Side-chain preferences of a minibinder for a Leptospira ACT domain-containing protein

The target is an ACT domain-containing protein from Leptospira, represented by this sequence: MIQTSAESSVHISCIPRDGSYALKVNISNNEIGIIYRVTAALFVRGWTIEEAVAETSQDGYISDIFIVKSVENLPMTEEALHLIQNDLKEMFFQGVSVLNYLERFPEKAEYLKNKERCPIELFLFNSQGSDCTVMDLRMKDRPGIIFEVSQLLFLYGIDILSFKAVTDSNSVRDMFLLRLENGNKLDESLHFEKLATALRTIL

The starting minibinder has the sequence: ERRLRFRYRDEDGREAHFVFVLDDDDRPRELFAFLISPDALAADRDDILAFLVAEVEREGADPETVADLLDELIAEALAEQ

Modelled complex:
């Protein structure tokens, strides 16, 4: 694996796994919305996330692992990997917003507009002494769930510190660690119902 | 379903978060770990187990399944890398 200098770099390494791929994503960027951009690229390029450990850091470097599978059962070719890497470079370092990026893939944007919404089970909680909020989401599996969740959280000024996603046959279980951009946990009275209602509306 | 979250700090000051989902008898049935590598999870297994058992007991829940859940989590995490 060759990593470029720390200036403006995105590097993705790929390890094949029994029917899926482990992508290790290293990005020299520390702004809010990192997971939002990564999941956008995976979604538009036709990759579902079966499992992930994804973390956002204030240190200016990201190292995330995504277990991904092609929606169409296609292999992760070097060309496919380079497309994802280049898309991330555009969104992280060349001023391309996720919304403008999505416009380049009208079939994916139309899918999101026209999808049938699914019932979700959603729990938000703060534990005693907690500096972050836990969000526990269960729903029927489909492409784009993590992207849509990360998009809503980004628009609401909520940072994803980490999440774990697991797909089992027809359903997904996603557990998120969240905090506000100001570094505090979500306020139960101000944020929980609003976020839950919004998620039930878009998912 | 009752949920519990505990923050574990190792000797190096790194923090991990553990989230339990409990059944109707207040016994853990699922465990998630965040911000900790599979190798660190395995290396610190005994310390993490002692911590999690104590915390589950402090919350008034039954720690009976914690060891099995932690060992299953570690095995799955190592298989994924």
């Amino acid at each position: 694996m060759i990593q470029t200098s720390a200036e403006s770099s995105v590097h993705i390494s790929c390890i094949p796994r029994d029917g899926s791929y482990a992508l290790k994503v290293n990005i020299s960027n520390n702004e809010i919305g990192i997971i939002y951009r990564v999941t956008a690229a995976l979604f538009v390029r036709g990759w579902t996330i079966e499992e992930a450990v994804a973390e956002t850091s204030q240190d200016g470097y990201i190292s995330d692992i995504f277990i991904v599978k092609s929606v169409e059962n296609l292999p992760m070719t070097e060309e496919a990997l380079h497309l994802i890497q280049n898309d991330l470079k555009e969104m992280f370092f060349q001023g391309v917003s996720v919304l403008n990026y999505l416009e380049r893939f009208p079939e994916k944007a139309e899918y999101l507009k026209n999808k049938e919404r699914c019932p979700i089970e959603l729990f938000l909680f703060n534990s005693q002494g907690s500096d972050c909020t836990v969000m526990d989401l269960r729903m029927k599996d489909r492409p784009g769930i993590i992207f849509e969740v990360s998009q809503l959280l980004f628009l609401y000024g909520i940072d994803i510190l980490s999440f774990k996603a697991v797909t089992d046959s027809n359903s997904v279980r996603d557990m998120f660690l969240l905090r506000l951009e100001n570094g505090n946990k979500l306020d139960e009275s101000l944020h929980f119902e609003k976020l839950a209602t919004a998620l039930r509306t878009i998912l | 379903e009752r949920r519990l979250r505990f923050r574990y700090r190792d000797e190096d000051g790194r923090e991990a978060h553990f989230v339990f989902v409990l059944d109707d008898d207040d016994r853990p049935r699922e465990l998630f770990a965040f911000l900790i590598s599979p190798d660190a999870l395995a290396a610190d297994r005994d310390d993490i187990l002692a911590f999690l058992v104590a915390e589950v007991e402090r919350e008034g829940a039954d720690p009976e399944t914690v060891a099995d859940l932690l060992d299953e989590l570690i095995a799955e995490a190592l298989a994924e890398q």

All structures and binding outcomes described here are computed predictions, not measurements.

1. The first variant combines Val19→Asp, Val21→Asp and Phe32→Gln in the binder's second and third strands. Val19 rests against target Val134 and Met175, Val21 makes only glancing contact, and Phe32 lies against target Lys164, Arg173 and Met175. The variant's predicted affinity comes out far behind that of the starting sequence, which remains the working design. No reliable bound arrangement emerges. Polar groups probably suit this largely hydrophobic patch poorly, although the mutations cannot be judged separately.

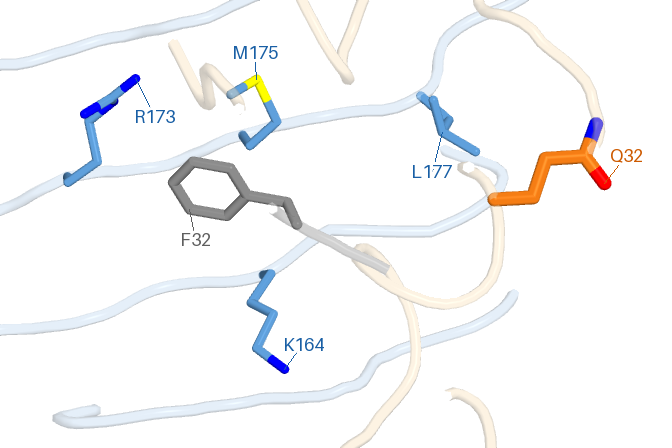
Phe32→Gln, overlaid on the earlier pose, with the old side chain gray, the new one orange, and target Lys164, Arg173, Met175 and Leu177 blue. Throughout, dashed lines are the polar contacts of just the one model drawn; the discussion ignores those that don't recur across predictions.

2. Glu80→Lys reverses a charge in the binder's second helix, where the glutamate pairs with target Arg17 and lies near target Glu51. With this mutation, the binder is expected to bind much as before, and the working design is unchanged. The lysine only grazes Arg17, suggesting that the salt bridge offers little net benefit.

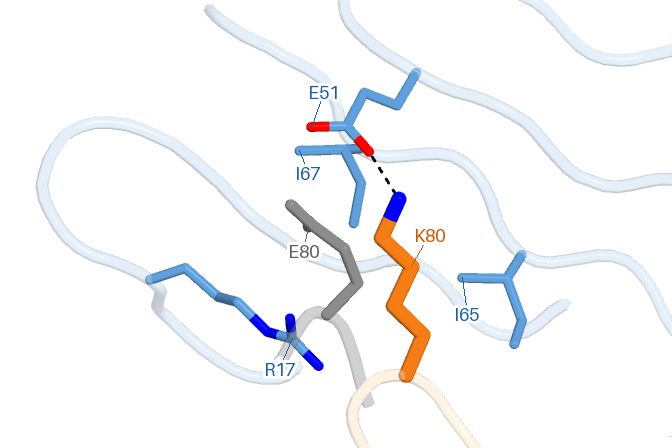
Glu80→Lys beside target Arg17, Glu51, Ile65 and Ile67.

3. Arg5→His replaces a first-strand residue that hydrogen-bonds to target Ser127 and Ser130 and leans on target Ser130 and Val134. Following the mutation, the binder is predicted to bind much more strongly, and it becomes the working design. His5 nestles against target Phe125, Ser127 and Val134, keeping a hydrogen bond to Ser127 and adding a backbone one. The compact ring probably fits this junction of strand and loop better than a long, flexible arginine.

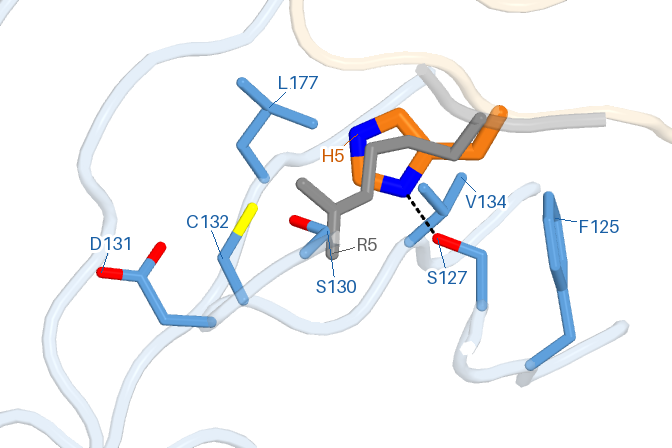
Arg5→His among target Phe125, Ser127, Ser130 and Val134.

4. Arg3→Asp alters the same strand. The arginine lies across target Phe123 and Phe125 and forms a salt bridge with target Asp136, though it sits near the target's Arg138 and Arg173. The variant is predicted to associate far less readily than the working design and is dropped. Asp3 retains Phe125 and pairs with Arg138, but loses Phe123 and brings negative charge beside Asp136. Reduced packing and repulsion plausibly outweigh the new pairing.

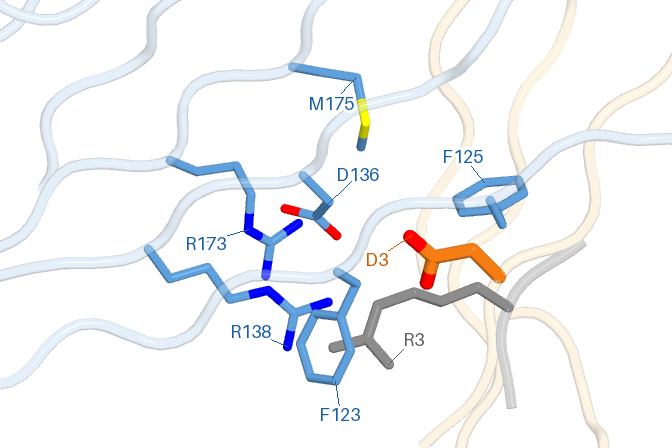
Arg3→Asp with target Phe123, Phe125, Asp136 and Arg138.

5. Val19→Leu enlarges the binder side chain resting on target Val134 and Met175. Its computed affinity comes out behind that of the working design, so valine stays. Leucine keeps those contacts and also reaches target Phe125, so the contacts alone do not explain the decline. A smaller, β-branched residue may simply fit this strand position better.

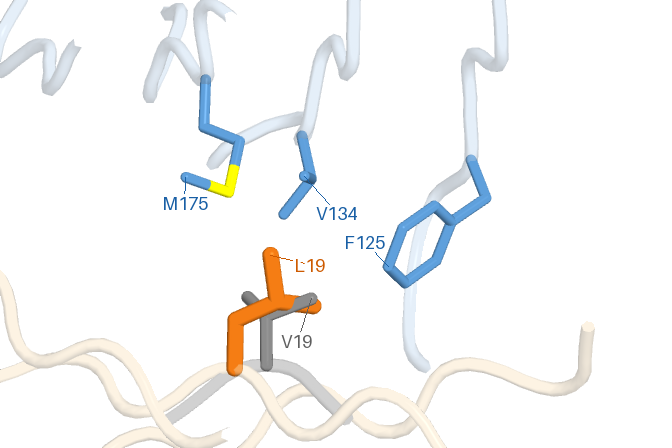
Val19→Leu against target Phe125, Val134 and Met175.

6. Arg3→Val, Glu15→Asn and Val21→Trp are introduced together. Arg3 engages target Phe123, Phe125 and Asp136, Glu15 lies near the like-charged target Asp131, and Val21 brushes target Arg173 and Met175. With these mutations, the binder is expected to bind less avidly, and none is kept. Val3 touches only Phe125, Asn15 has no stable partner, and Trp21 spreads over Phe123, Phe125, Asp136 and Met175. Elsewhere, binder His5 loses a hydrogen bond to target Ser127, and binder Val19 leaves Met175. These shifts and the lost Arg3 salt bridge may all contribute.

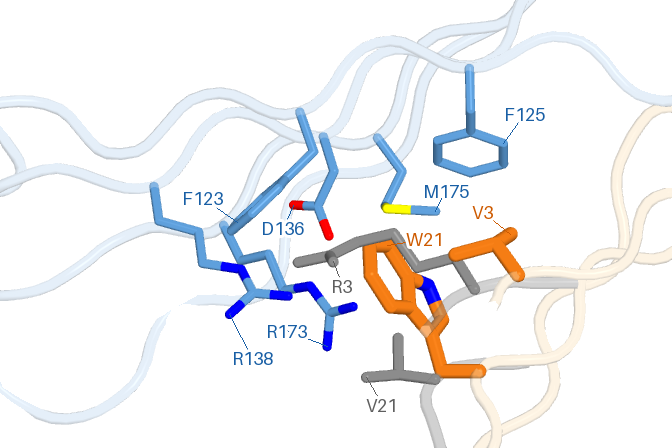
Arg3→Val and Val21→Trp near target Phe123, Phe125, Asp136 and Met175.

7. Leu35→Ala shortens a binder loop residue that sits against target Ser162. Following this mutation, modelled binding is weaker, and leucine is retained. Alanine scarcely reaches the serine, which suggests that the larger side chain supplies useful packing.

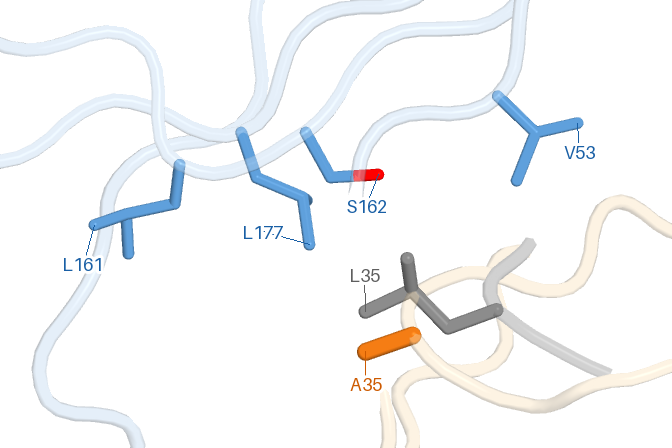
Leu35→Ala with target Val53, Leu161, Ser162 and Leu177.

8. Phe34→Tyr adds a hydroxyl to a third-strand ring surrounded by target Ser162, Phe163, Lys164, Met175 and Leu177. The variant is predicted to associate much less readily than the working design and is set aside. Tyrosine touches the same residues, leaving no lost contact to explain the result. Its hydroxyl may crowd the site or become buried without a hydrogen-bonding partner.

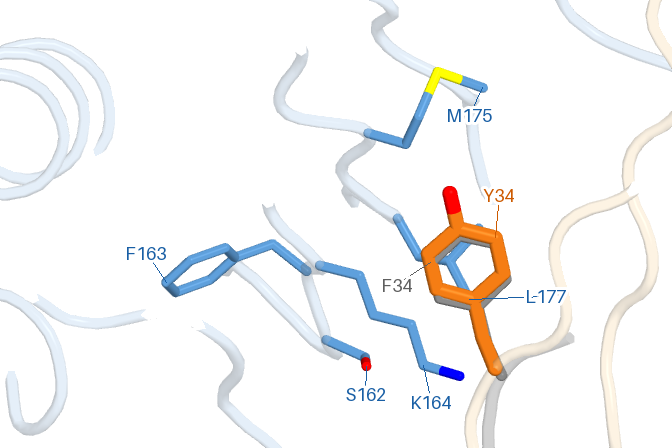
Phe34→Tyr amid target Ser162, Phe163, Lys164, Met175 and Leu177.

9. Phe34→Ile exchanges the same ring, seated in the same target patch, for a branched aliphatic group. Set against the working design, its predicted affinity falls far behind, and phenylalanine stays. Isoleucine keeps target Lys164, Met175 and Leu177 but misses Ser162 and Phe163. Other contacts rearrange: binder His5 trades a hydrogen bond to target Ser127 for one to Ser130, and binder Glu1 loses its salt bridge to target Arg138. Hydrophobicity without the ring's shape appears insufficient.

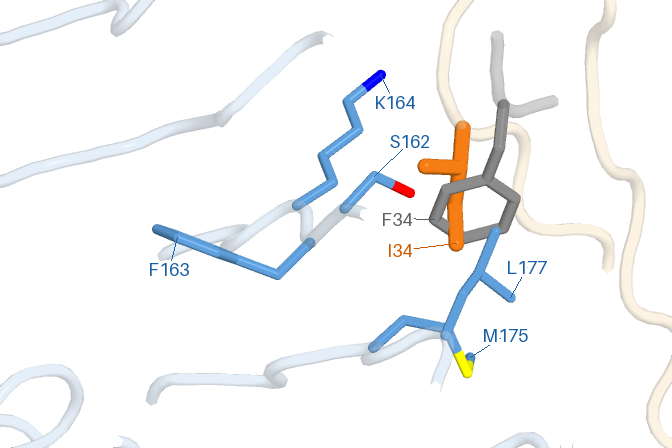
Phe34→Ile with target Ser162, Phe163, Lys164, Met175 and Leu177.

10. Glu80→Gln neutralizes a binder residue that, in the current model, only skims target Arg17. With this mutation, predicted binding is about the same, and the working design stands. Glutamine lightly touches target Val53 and Ile65, consistent with a peripheral position that contributes little.

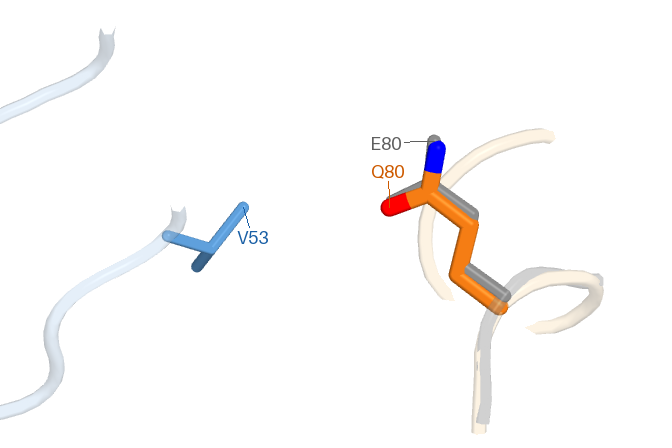
Glu80→Gln near target Val53, with the earlier binder overlaid on the new pose.

11. This variant carries Arg7→Asn, Phe32→Tyr and Ala33→Glu. Arg7 forms a salt bridge with target Asp131, Phe32 rests on target Arg173 and Met175, and Ala33 makes a backbone hydrogen bond to target Lys164. Following these mutations, the binder is predicted to bind far more weakly, and all are discarded. Asn7 hardly meets Asp131, while Tyr32 adds a hydrogen bond to Arg173 and Glu33 a salt bridge to Lys164. Binder Leu35 also leaves target Ser162. The new polar contacts may not repay the cost of shedding water, but no single mutation can be blamed.

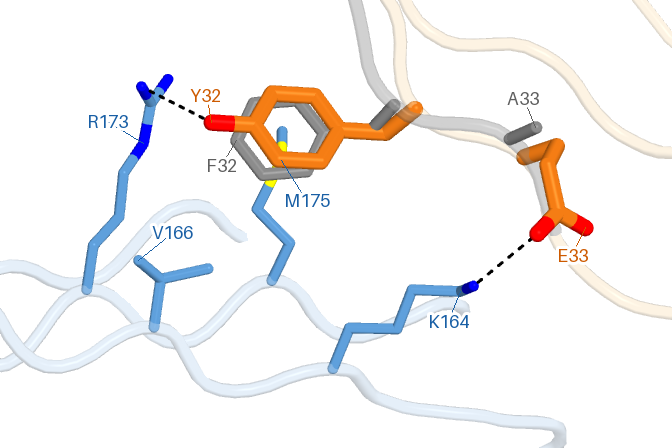
Phe32→Tyr and Ala33→Glu beside target Lys164, Val166, Arg173 and Met175.

12. Phe34→Gln places an amide where the binder's ring meets target Ser162 to Lys164, Met175 and Leu177. The variant is expected to associate far less readily than the working design and is not kept. Glutamine hydrogen-bonds to Ser162 and the Met175 backbone, but its packing is confined to Phe163 and Leu177, and binder Ala33 loses its backbone bond to Lys164. Hydrogen bonds seem a poor substitute for aromatic packing here.

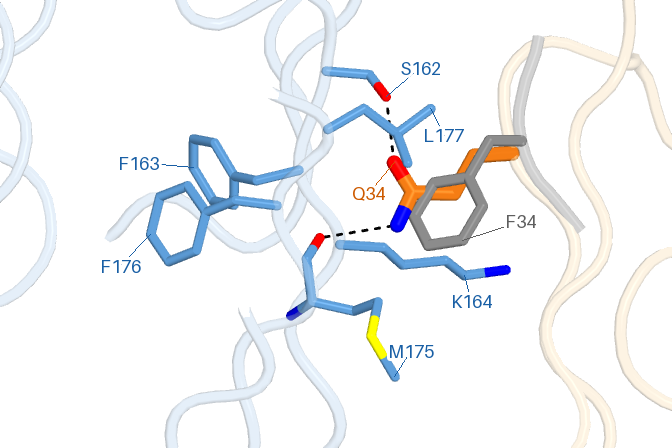
Phe34→Gln among target Ser162, Phe163, Met175 and Leu177.

13. Phe34→Ala leaves only a methyl group in place of the ring covering that patch. Its computed affinity comes out far behind that of the working design, which is retained. Alanine reaches only target Leu177, while binder Ala33 loses its backbone bond to target Lys164 and binder Leu35 its contact with target Ser162. The ring probably both fills the site and helps seat its neighbours.

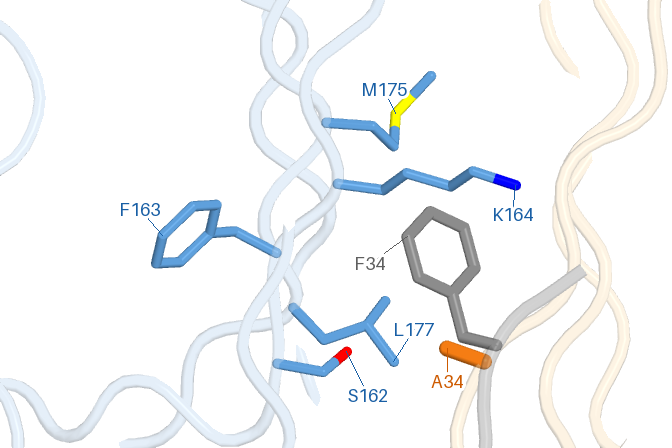
Phe34→Ala facing target Ser162, Phe163, Lys164, Met175 and Leu177.

14. Phe32→Trp enlarges the binder ring lying on target Arg173 and Met175. With this mutation, the binder is predicted to bind more avidly, and it becomes the working design. Tryptophan preserves those contacts and extends to target Lys164 and Val166, although binder His5 loses its packing against target Ser127. The broader indole likely covers more nonpolar surface, including the aliphatic portions of the lysine and arginine.

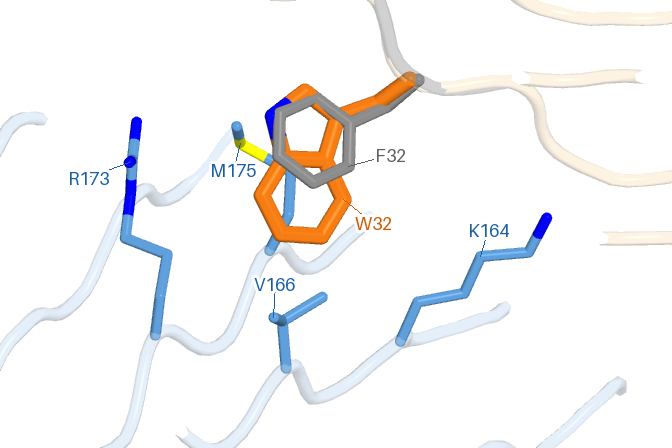
Phe32→Trp against target Lys164, Val166, Arg173 and Met175.

15. Arg7→Val, Ala77→Glu and Glu80→Asp alter the binder's first strand and second helix. Arg7 pairs with target Asp131, Ala77 has no consistent contact, and Glu80 now makes a salt bridge and a backbone hydrogen bond with target Arg17. Following these mutations, modelled binding is stronger, and all enter the working design. Val7 rests on target Ser130, Glu77 forms a salt bridge with target Lys164, and Asp80 keeps only the backbone bond. The new packing and charge pairing may outweigh the lost salt bridges, though their separate contributions are unresolved.

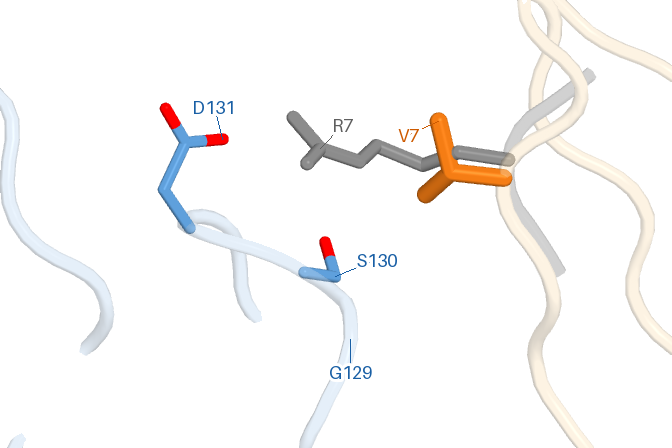
Arg7→Val beside target Gly129, Ser130 and Asp131.

The best design overall carries Arg5→His, Arg7→Val, Phe32→Trp, Ala77→Glu and Glu80→Asp. Its interface is confidently modelled, and its predicted binding ranks far above that of the start. Its sequence is: ERRLHFVYRDEDGREAHFVFVLDDDDRPRELWAFLISPDALAADRDDILAFLVAEVEREGADPETVADLLDELIAEELADQ

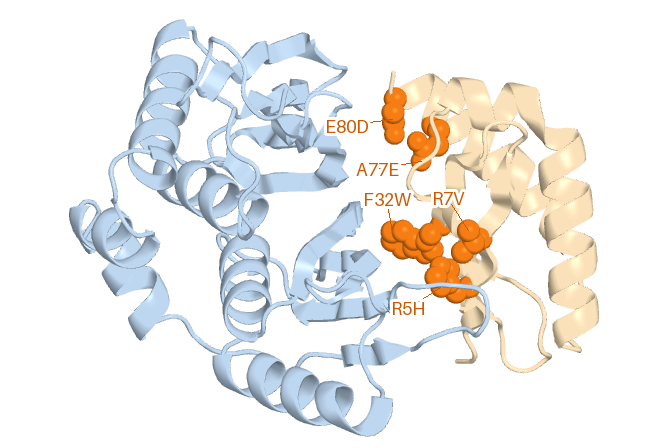
The final complex, with the target pale blue, the binder pale orange, and side chains that differ from the start as orange spheres.

The predictions favor a binder whose strands present closely fitting nonpolar groups to the target's strands around Val134, Met175 and Leu177. Binder position 34 is especially demanding, strongly preferring phenylalanine to tyrosine, isoleucine, glutamine or alanine. Position 32 benefits from tryptophan, position 19 prefers valine to leucine, and position 35 prefers leucine to alanine. In the first strand, histidine at position 5 suits target Phe125 and Ser127, while arginine at position 3 combines packing on target aromatic rings with a salt bridge to target Asp136.

Binder Val7, Glu77 and Asp80 are favored as a set, although charge at position 80 alone matters little. The predictions argue against an acid at binder position 3, against making positions 19, 21 and 32 polar together, and against assuming that an added contact or hydrogen bond means a better fit.